Biochemist: The target is a DUF3368 domain-containing protein from the FCB group, possibly just one domain of it: MIIIDNTVLSNFARTNHLQLLELFCRSRGLIVQAVREEFQRGINRGLFPETDLSWMNQIDITDPKEIYLSQRYRLELGNGESDSLAIAVSRNHELLTDDRKARQIGFREQIRVSGSVGVLGSLIRRSTISLLEGNRMLAEFINAGYFSPVEELDDLI

The starting binder is a nanobody, numbered sequentially along its chain: QVQLQESGGGLVQAGGSLRLSCAKSGRTESIYKAGWFRQAPGKEREFVAAIDWDGGKTNYADSVKGRFTILRDKGMNTAYLQMNSLEPEDTAVYYCAASSEKHMNPWDSDFWGQGTQVTVSS

A model of the two together, with the target as the first chain:
């Protein structure tokens, strides 16, 4: 299963490419309530259009281990990131996040972590989009305010 | 608690210049990123410019590159948007945003100002 935080969700939503994120997830996309609420605040601020998120199933903390992990992660992360990371670690799910601290913790906990650039790279490797299309989307993310670690995807394929 | 106060908006003729300021006040928290967004009536709020507070790395929307410059003054806890060669299409409410966390995209900022109107007349 794939847990999606607001950082990755936002990049695809702001550039009108959410359908590609849905294709990446292959019906395995999960979202926590705190992330859904963060995204809704973005809609209310006019940062995203009204957006259908029904293709993602809701998942929430159900286990004392996950409560402990989330409380520990909240010392360094926001609510949505902490809940998402706690579930991903507890249930060994893939986490989609661009949050640098969340990525570092996920790598240390040996879960699969992908950012927005990693999602684009995967879509190119699956031939869902071309390299040219992927680089255009990356430029769109950057033009919408994304601080990308790279300016192009060519070396990541 | 952090509060953002925008100033410097107003009416200007096309080709003119304005400087917007965004001063942070309230309890002291570190700012890691600051940025500007704008929203015209009936449109979505769009990214304009952002700056990484410590390193000074900047990012600009394509529509403003070469005309707008984002600056920060760490000592004053203030971000600025220098807007040159203003066009009627730049007419919008300009919002300041700031993040106290290093990871944030500019639109995920913790703090937002109330906005300042910029009107560019022909």
């Amino acid at each position: 299963m794939i847990i999606i935080d607001n950082t990755v969700l936002s990049n695809f939503a702001r550039t009108n490419h959410l359908q590609l994120l849905e294709l990446f997830c292959r019906s395995r996309g999960l979202i926590v309530q705190a992330v859904r609420e963060e995204f809704q605040r973005g809609i209310n601020r006019g940062l995203f259009p009204e957006t259908d998120l029904s293709w993602m199933n809701q998942i929430d903390i159900t286990d004392p281990k996950e409560i402990y992990l989330s409380q520990r992660y909240r010392l360094e992360l926001g609510n949505g990131e902490s809940d998402s990371l706690a579930i991903a670690v507890s249930r060994n799910h893939e986490l989609l996040t661009d949050d640098r601290k969340a990525r570092q913790i996920g790598f240390r906990e040996q879960i699969r972590v992908s950012g927005s650039v990693g999602v684009l790279g995967s879509l190119i490797r699956r031939s869902t989009i071309s390299l040219l299309e992927g680089n255009r989307m990356l430029a769109e993310f950057i033009n919408a305010g994304y601080f990308s670690p790279v300016e192009e995807l060519d070396d990541l394929i | 608690q952090v509060q953002l106060q925008e100033s410097g908006g107003g009416l200007v003729q096309a080709g003119g210049s304005l400087r917007l300021s965004c001063a942070k006040s309230g309890r002291t928290e570190s700012i890691y990123k600051a940025g500007w967004f704008r929203q015209a009536p009936g449109k979505e709020r769009e990214f304009v410019a952002a700056i990484d507070w410590d390193g000074g790395k900047t990012n600009y929307a394509d529509s403003v590159k070469g005309r707008f410059t984002i600056l920060r003054d760490k000592g004053m806890n203030t971000a600025y948007l220098q807007m040159n060669s203003l066009e009627p299409e730049d007419t919008a409410v300009y919002y300041c945003a700031a993040s106290s966390e290093k990871h944030m995209n500019p639109w995920d900022s913790d703090f937002w100002g109330q906005g300042t109107q910029v009107t560019v007349s022909s």

Where does it sit?

Structural biologist: Against several target helices and neighboring loops. Binder K33, A50, K57, N59 and P106 surround target F147, while framework F37, R45 and W112 meet target L47. In CDR3, W107 lies against target S10, N11, R14, L47, F48 and A144 through Y146. All structures and binding effects here are computed predictions, not measurements.

Biochemist: What does M to R at position 104, in CDR3, do?

Structural biologist: The predicted effect is positive. The methionine has no steady contact, whereas arginine grazes target E38, and binder H103 now rests on target R100. A positive charge near a glutamate may help, though the contact is faint. This becomes the baseline.

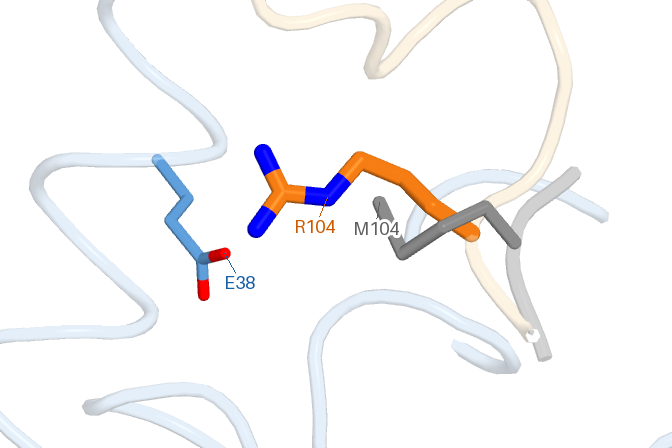
M to R at position 104 beside target E38, with the old side chain gray, the new one orange and target residues blue. Throughout, dashed lines are the polar contacts of just the one model drawn; the discussion ignores those that don't recur across predictions.

Biochemist: What about A to D at position 50, N to D at 105, P to A at 106 and W to Y at 107?

Structural biologist: A large predicted loss, with no reliable pose. A50 and P106 both touch target F147 in the baseline, so a charge beside that ring could be costly, but no substitution is isolated.

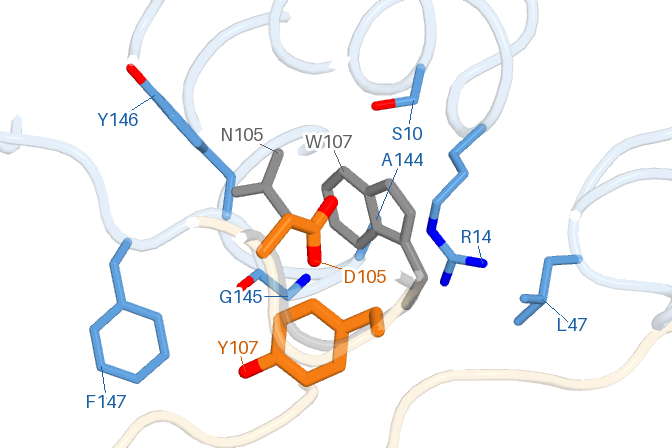
W to Y at 107 and N to D at 105, overlaid on the earlier pose, with target S10, R14 and F147.

Biochemist: And K to Y at positions 33 and 57, T to F at 58 and N to Y at 105?

Structural biologist: That is computed to be strongly unfavorable, and the placement becomes uncertain. Both lysines lie against target F147 in the baseline, and T58 brushes it. Added rings might crowd that spot.

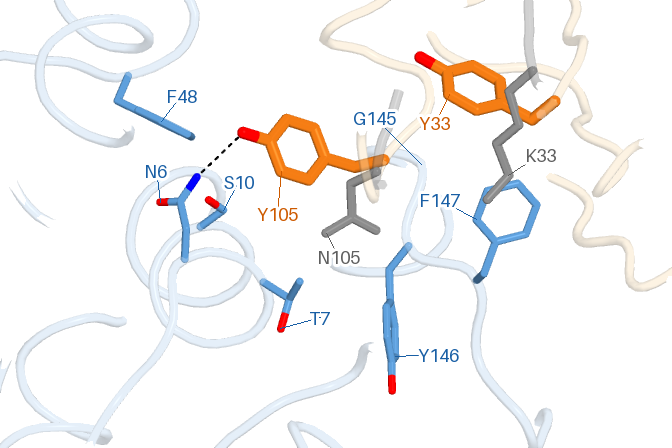
N to Y at 105 and K to Y at 33, with target T7, Y146 and F147.

Biochemist: Take A to M at position 50, R to I at 104, N to D at 105 and W to Y at 107.

Structural biologist: The predicted effect is strongly negative, with no dependable binding mode. This enlarges a neighbor of target F147, removes the charge near E38 and replaces the tryptophan hydrogen-bonded to S10. Any of the substitutions could be responsible.

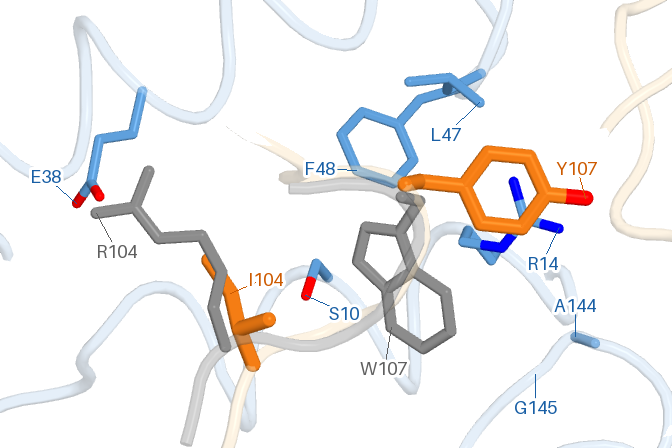
W to Y at 107 and R to I at 104, overlaid on the earlier pose, with target S10, R14 and E38.

Biochemist: How about A to G at position 50, N to S at 59, R to E at 104 and P to I at 106?

Structural biologist: A large predicted loss, without a settled pose. In the baseline, N59 in CDR2 hydrogen-bonds to the target backbone at I142, G145 and Y146. Serine may be too short for that, though the other substitutions cloud the reading.

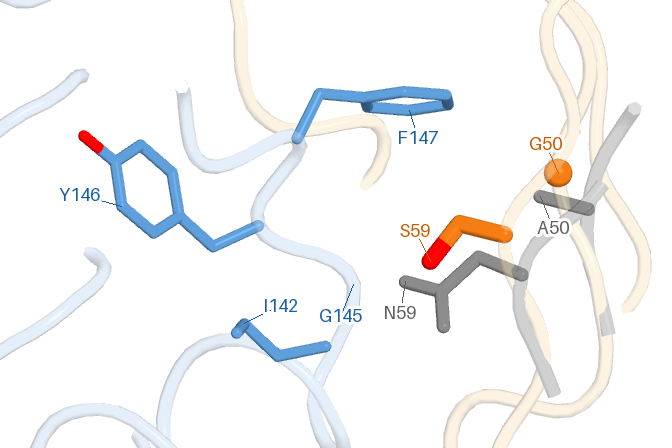
N to S at 59 and A to G at 50, with target I142 and G145 through F147.

Biochemist: What does A to I at position 50 do alone?

Structural biologist: It is computed to be highly unfavorable, leaving no trustworthy pose. This CDR2 alanine already touches target F147, so I infer there is little room for a branched side chain, even a hydrophobic one.

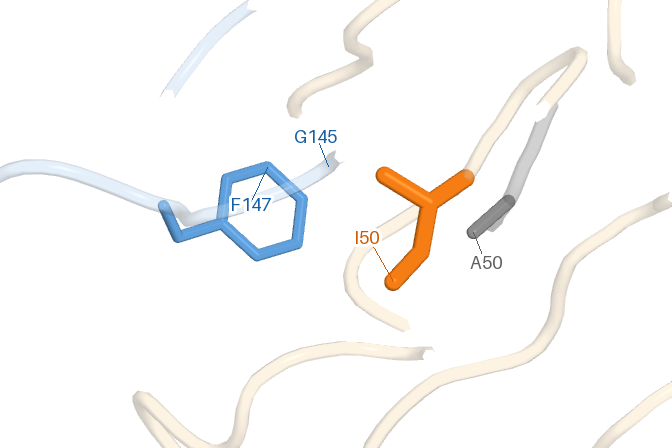
A to I at 50, with target G145 and F147.

Biochemist: And N to F at position 59 alone?

Structural biologist: The predicted effect is sharply negative, and the binder cannot be placed reliably. Phenylalanine cannot make the amide's hydrogen bonds to the target backbone, which probably help position the binder.

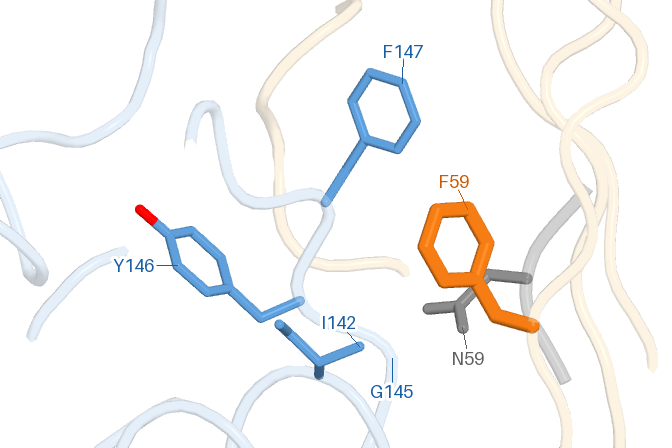
N to F at 59, with target I142 and G145 through F147.

Biochemist: Consider A to I at position 50, T to S at 58, R to Y at 104 and P to A at 106.

Structural biologist: A large predicted loss, again with uncertain placement. The isoleucine beside target F147 does that by itself, so we learn little about the others.

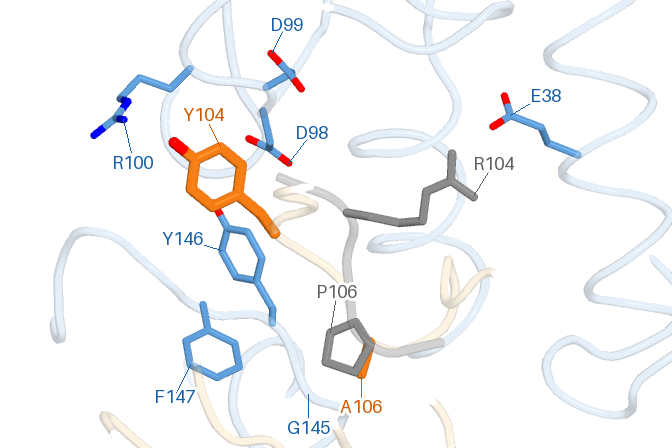
R to Y at 104 and P to A at 106, overlaid on the earlier pose, with target E38, R100 and F147.

Biochemist: Within CDR3, what about R to K at position 104, N to Y at 105, W to F at 107 and D to Y at 108?

Structural biologist: That is computed to be strongly unfavorable. Binder K104 only skims target D99, and Y105 lies against S10, N11, G145 and Y146. F107 keeps only part of the tryptophan's footprint, without its hydrogen bond to target S10, and Y108 trades a bond to N6 for one to S10. The new aromatic contacts apparently fail to compensate.

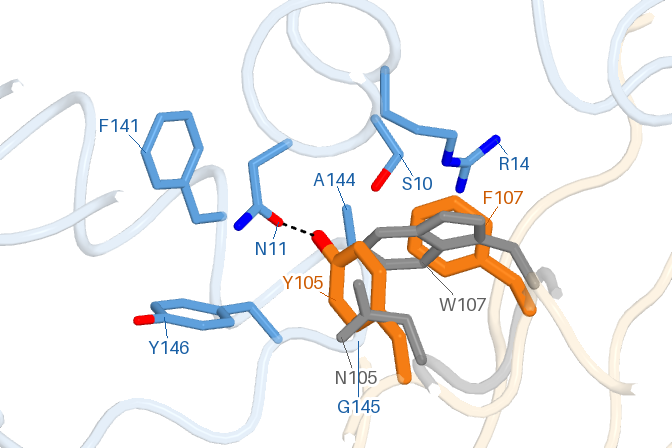
W to F at 107 and N to Y at 105, with target S10, N11, R14 and Y146.

Biochemist: What happens with K to R at position 57, T to N at 58, N to Y at 59 and D to Y at 108?

Structural biologist: The predicted effect is very negative, and no clear pose emerges. A ring again displaces the amide at 59, and the aspartate bonded to target N6 goes too. Either could contribute.

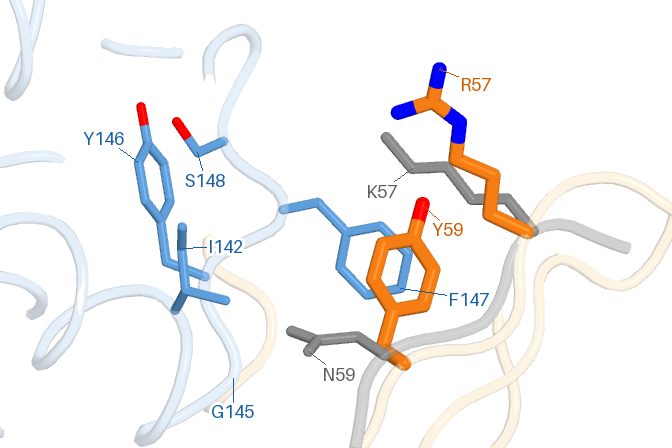
N to Y at 59 and K to R at 57, overlaid on the earlier pose, with target I142, Y146 and F147.

Biochemist: And T to V at position 58, N to Y at 59, W to F at 107 and D to W at 108?

Structural biologist: A large predicted loss, with no convincing pose. Side chains that hydrogen-bond to target S10, N6 and the backbone preceding F147 are replaced together, so their costs cannot be separated.

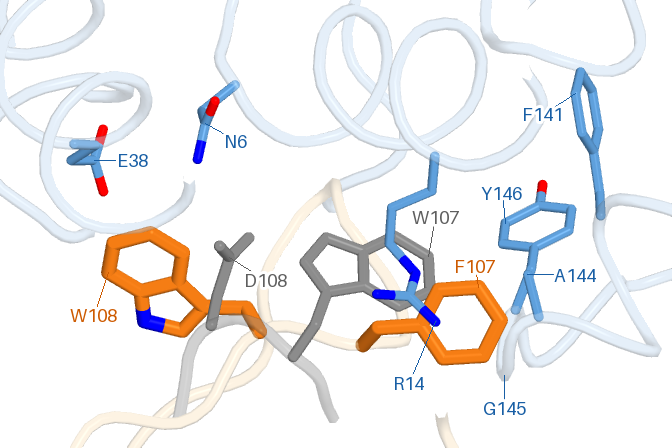
W to F at 107 and D to W at 108, overlaid on the earlier pose, with target N6, R14 and Y146.

Biochemist: What about just N to G at position 105?

Structural biologist: It is computed to be highly unfavorable, and the pose becomes unreliable. The asparagine only brushes target T7 and Y146, so its contacts don't explain this. Glycine might loosen CDR3.

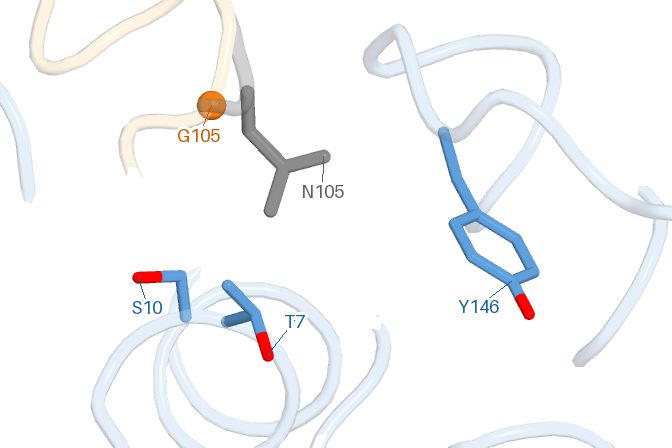
N to G at 105, with target T7, S10 and Y146.

Biochemist: Take K to L at position 33, N to Q at 105, P to M at 106 and W to G at 107.

Structural biologist: A large predicted gain, and our new baseline. Losing the tryptophan leaves position 107 hardly touching the target, but Q105 takes over part of its site, hydrogen-bonding to target N11 and R14. Binder M106 pairs backbone to backbone with target G145, and L33 in CDR1 keeps the F147 contact. Binder K57 also gains a salt bridge to target E151. Removing the ring may admit the longer amide to this polar patch, but the credit belongs to the set.

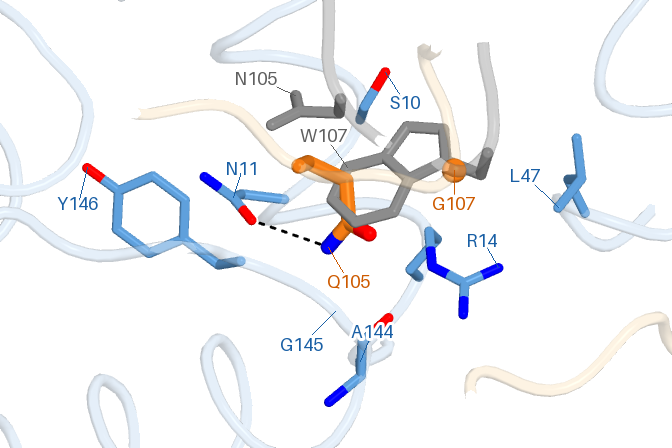
W to G at 107 and N to Q at 105, with target S10, N11, R14 and G145.

Biochemist: On this baseline, what does N to F at position 59 do?

Structural biologist: The predicted effect is strongly negative. The ring still touches target F147, but the hydrogen bonds to the backbone of I142 and Y146 disappear. That supports the inference that packing cannot replace them.

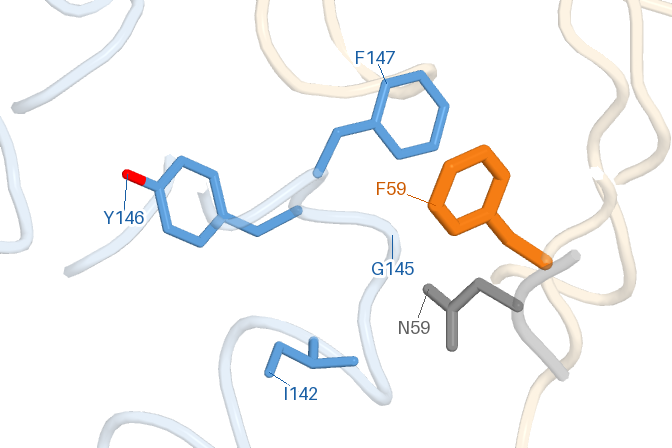
N to F at 59, with target I142, Y146 and F147.

Biochemist: And G to Q at position 107?

Structural biologist: A predicted loss. Glutamine merely grazes target R14 and A144, and the pose shifts. Binder K57 gains target P149, but framework F37 leaves target L47, and binder Q39 loses its bond to the backbone of target R45. With these neighbors, the glutamine seems to offer little in return.

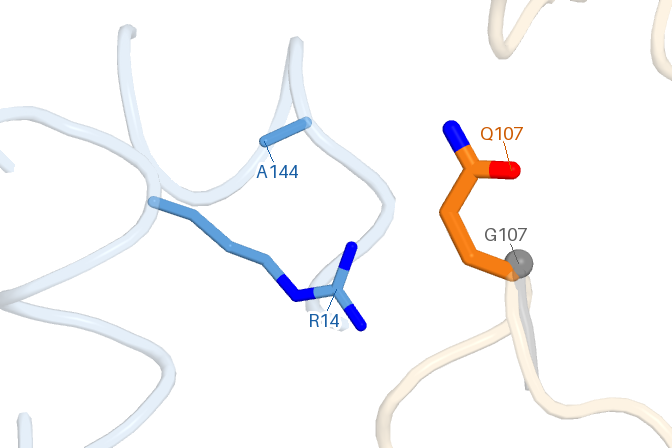
G to Q at 107, with the old binder overlaid on the new pose, beside target R14 and A144.

Biochemist: What about S to N at position 100, K to G at 102, G to Q at 107 and D to P at 108?

Structural biologist: That is computed to be favorable, and becomes the baseline. Binder Q107 now lies on target T7 and hydrogen-bonds to S10. Proline gives up the aspartate's bond to target N6, but removes a negative charge near E38 and nestles against E38, R41, G42, L47 and F48. Binder G102 makes a backbone hydrogen bond with target R100, while N100 just skims target K101. Since Q107 alone is a predicted loss, its value seems to depend on its neighbors.

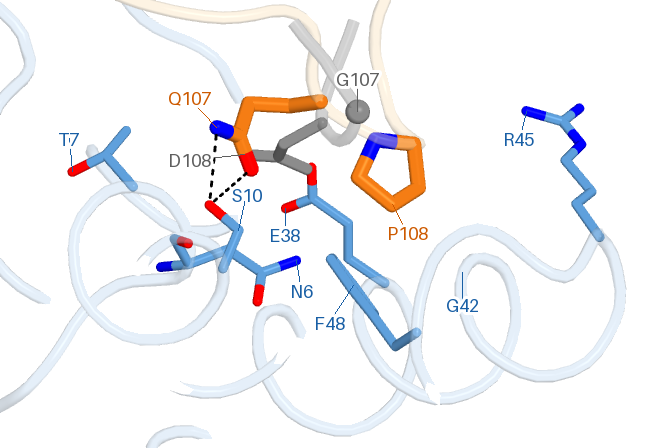
D to P at 108 and G to Q at 107, with the old binder overlaid on the new pose, beside target T7, S10, E38 and F48.

Biochemist: How about N to L at position 59, Q to L at 105, Q to N at 107 and P to T at 108?

Structural biologist: The predicted effect is negative, and the pose moves. Binder L59 packs against target I142, F147, S148 and E151 but loses the backbone bonds, and L105 loses the bonds to S10 and N11. N107 bonds to target R14 instead of S10, and T108 keeps only R45 and L47 of the proline's partners. Trading amides for leucines plausibly contributes. The baseline stands.

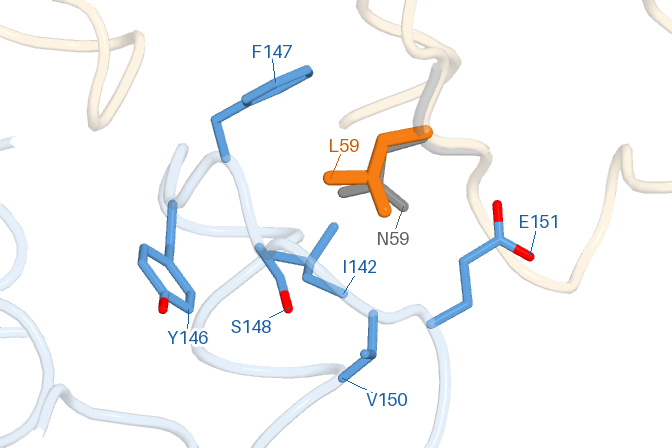
N to L at 59, with the old binder overlaid on the new pose, beside target I142, F147, S148 and E151.

Biochemist: Which design is best overall?

Structural biologist: That baseline, a large predicted gain over the start, with a confidently modelled interface. It carries L33, N100, G102, R104, Q105, M106, Q107 and P108: QVQLQESGGGLVQAGGSLRLSCAKSGRTESIYLAGWFRQAPGKEREFVAAIDWDGGKTNYADSVKGRFTILRDKGMNTAYLQMNSLEPEDTAVYYCAASNEGHRQMQPSDFWGQGTQVTVSS

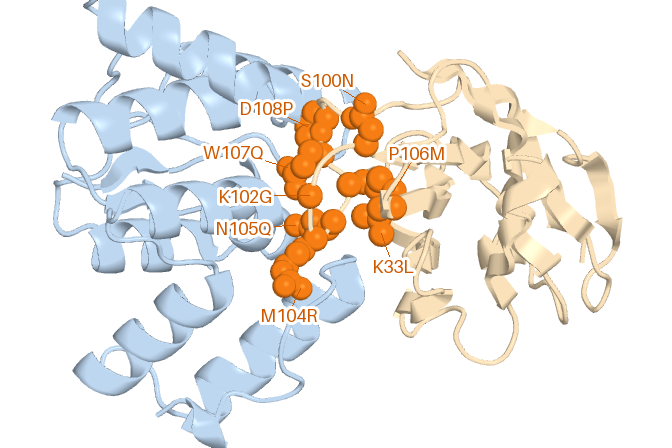
The final complex, with the target pale blue, the binder pale orange and side chains that differ from the start as orange spheres.

Biochemist: So what does this target want from a binder?

Structural biologist: The predictions favor surrounding target F147 with a small A50, the aliphatic parts of L33 and K57, and an N59 amide that bonds to the nearby backbone. Framework F37, R45 and W112 cover target L47. R104 ends up along target Y146, F147 and P149, bonding to the backbone of F147.

Elsewhere in CDR3, they favor glutamines at 105 and 107 for the polar patch at target S10 and N11, a nonpolar proline at 108 against L47 and F48, and glycine at 102 beside target R100. These come in groups, so they are best kept together. The predictions argue against bulk at 50, losing the amide at 59, glycine at 105 and, more tentatively, piling on aromatic rings.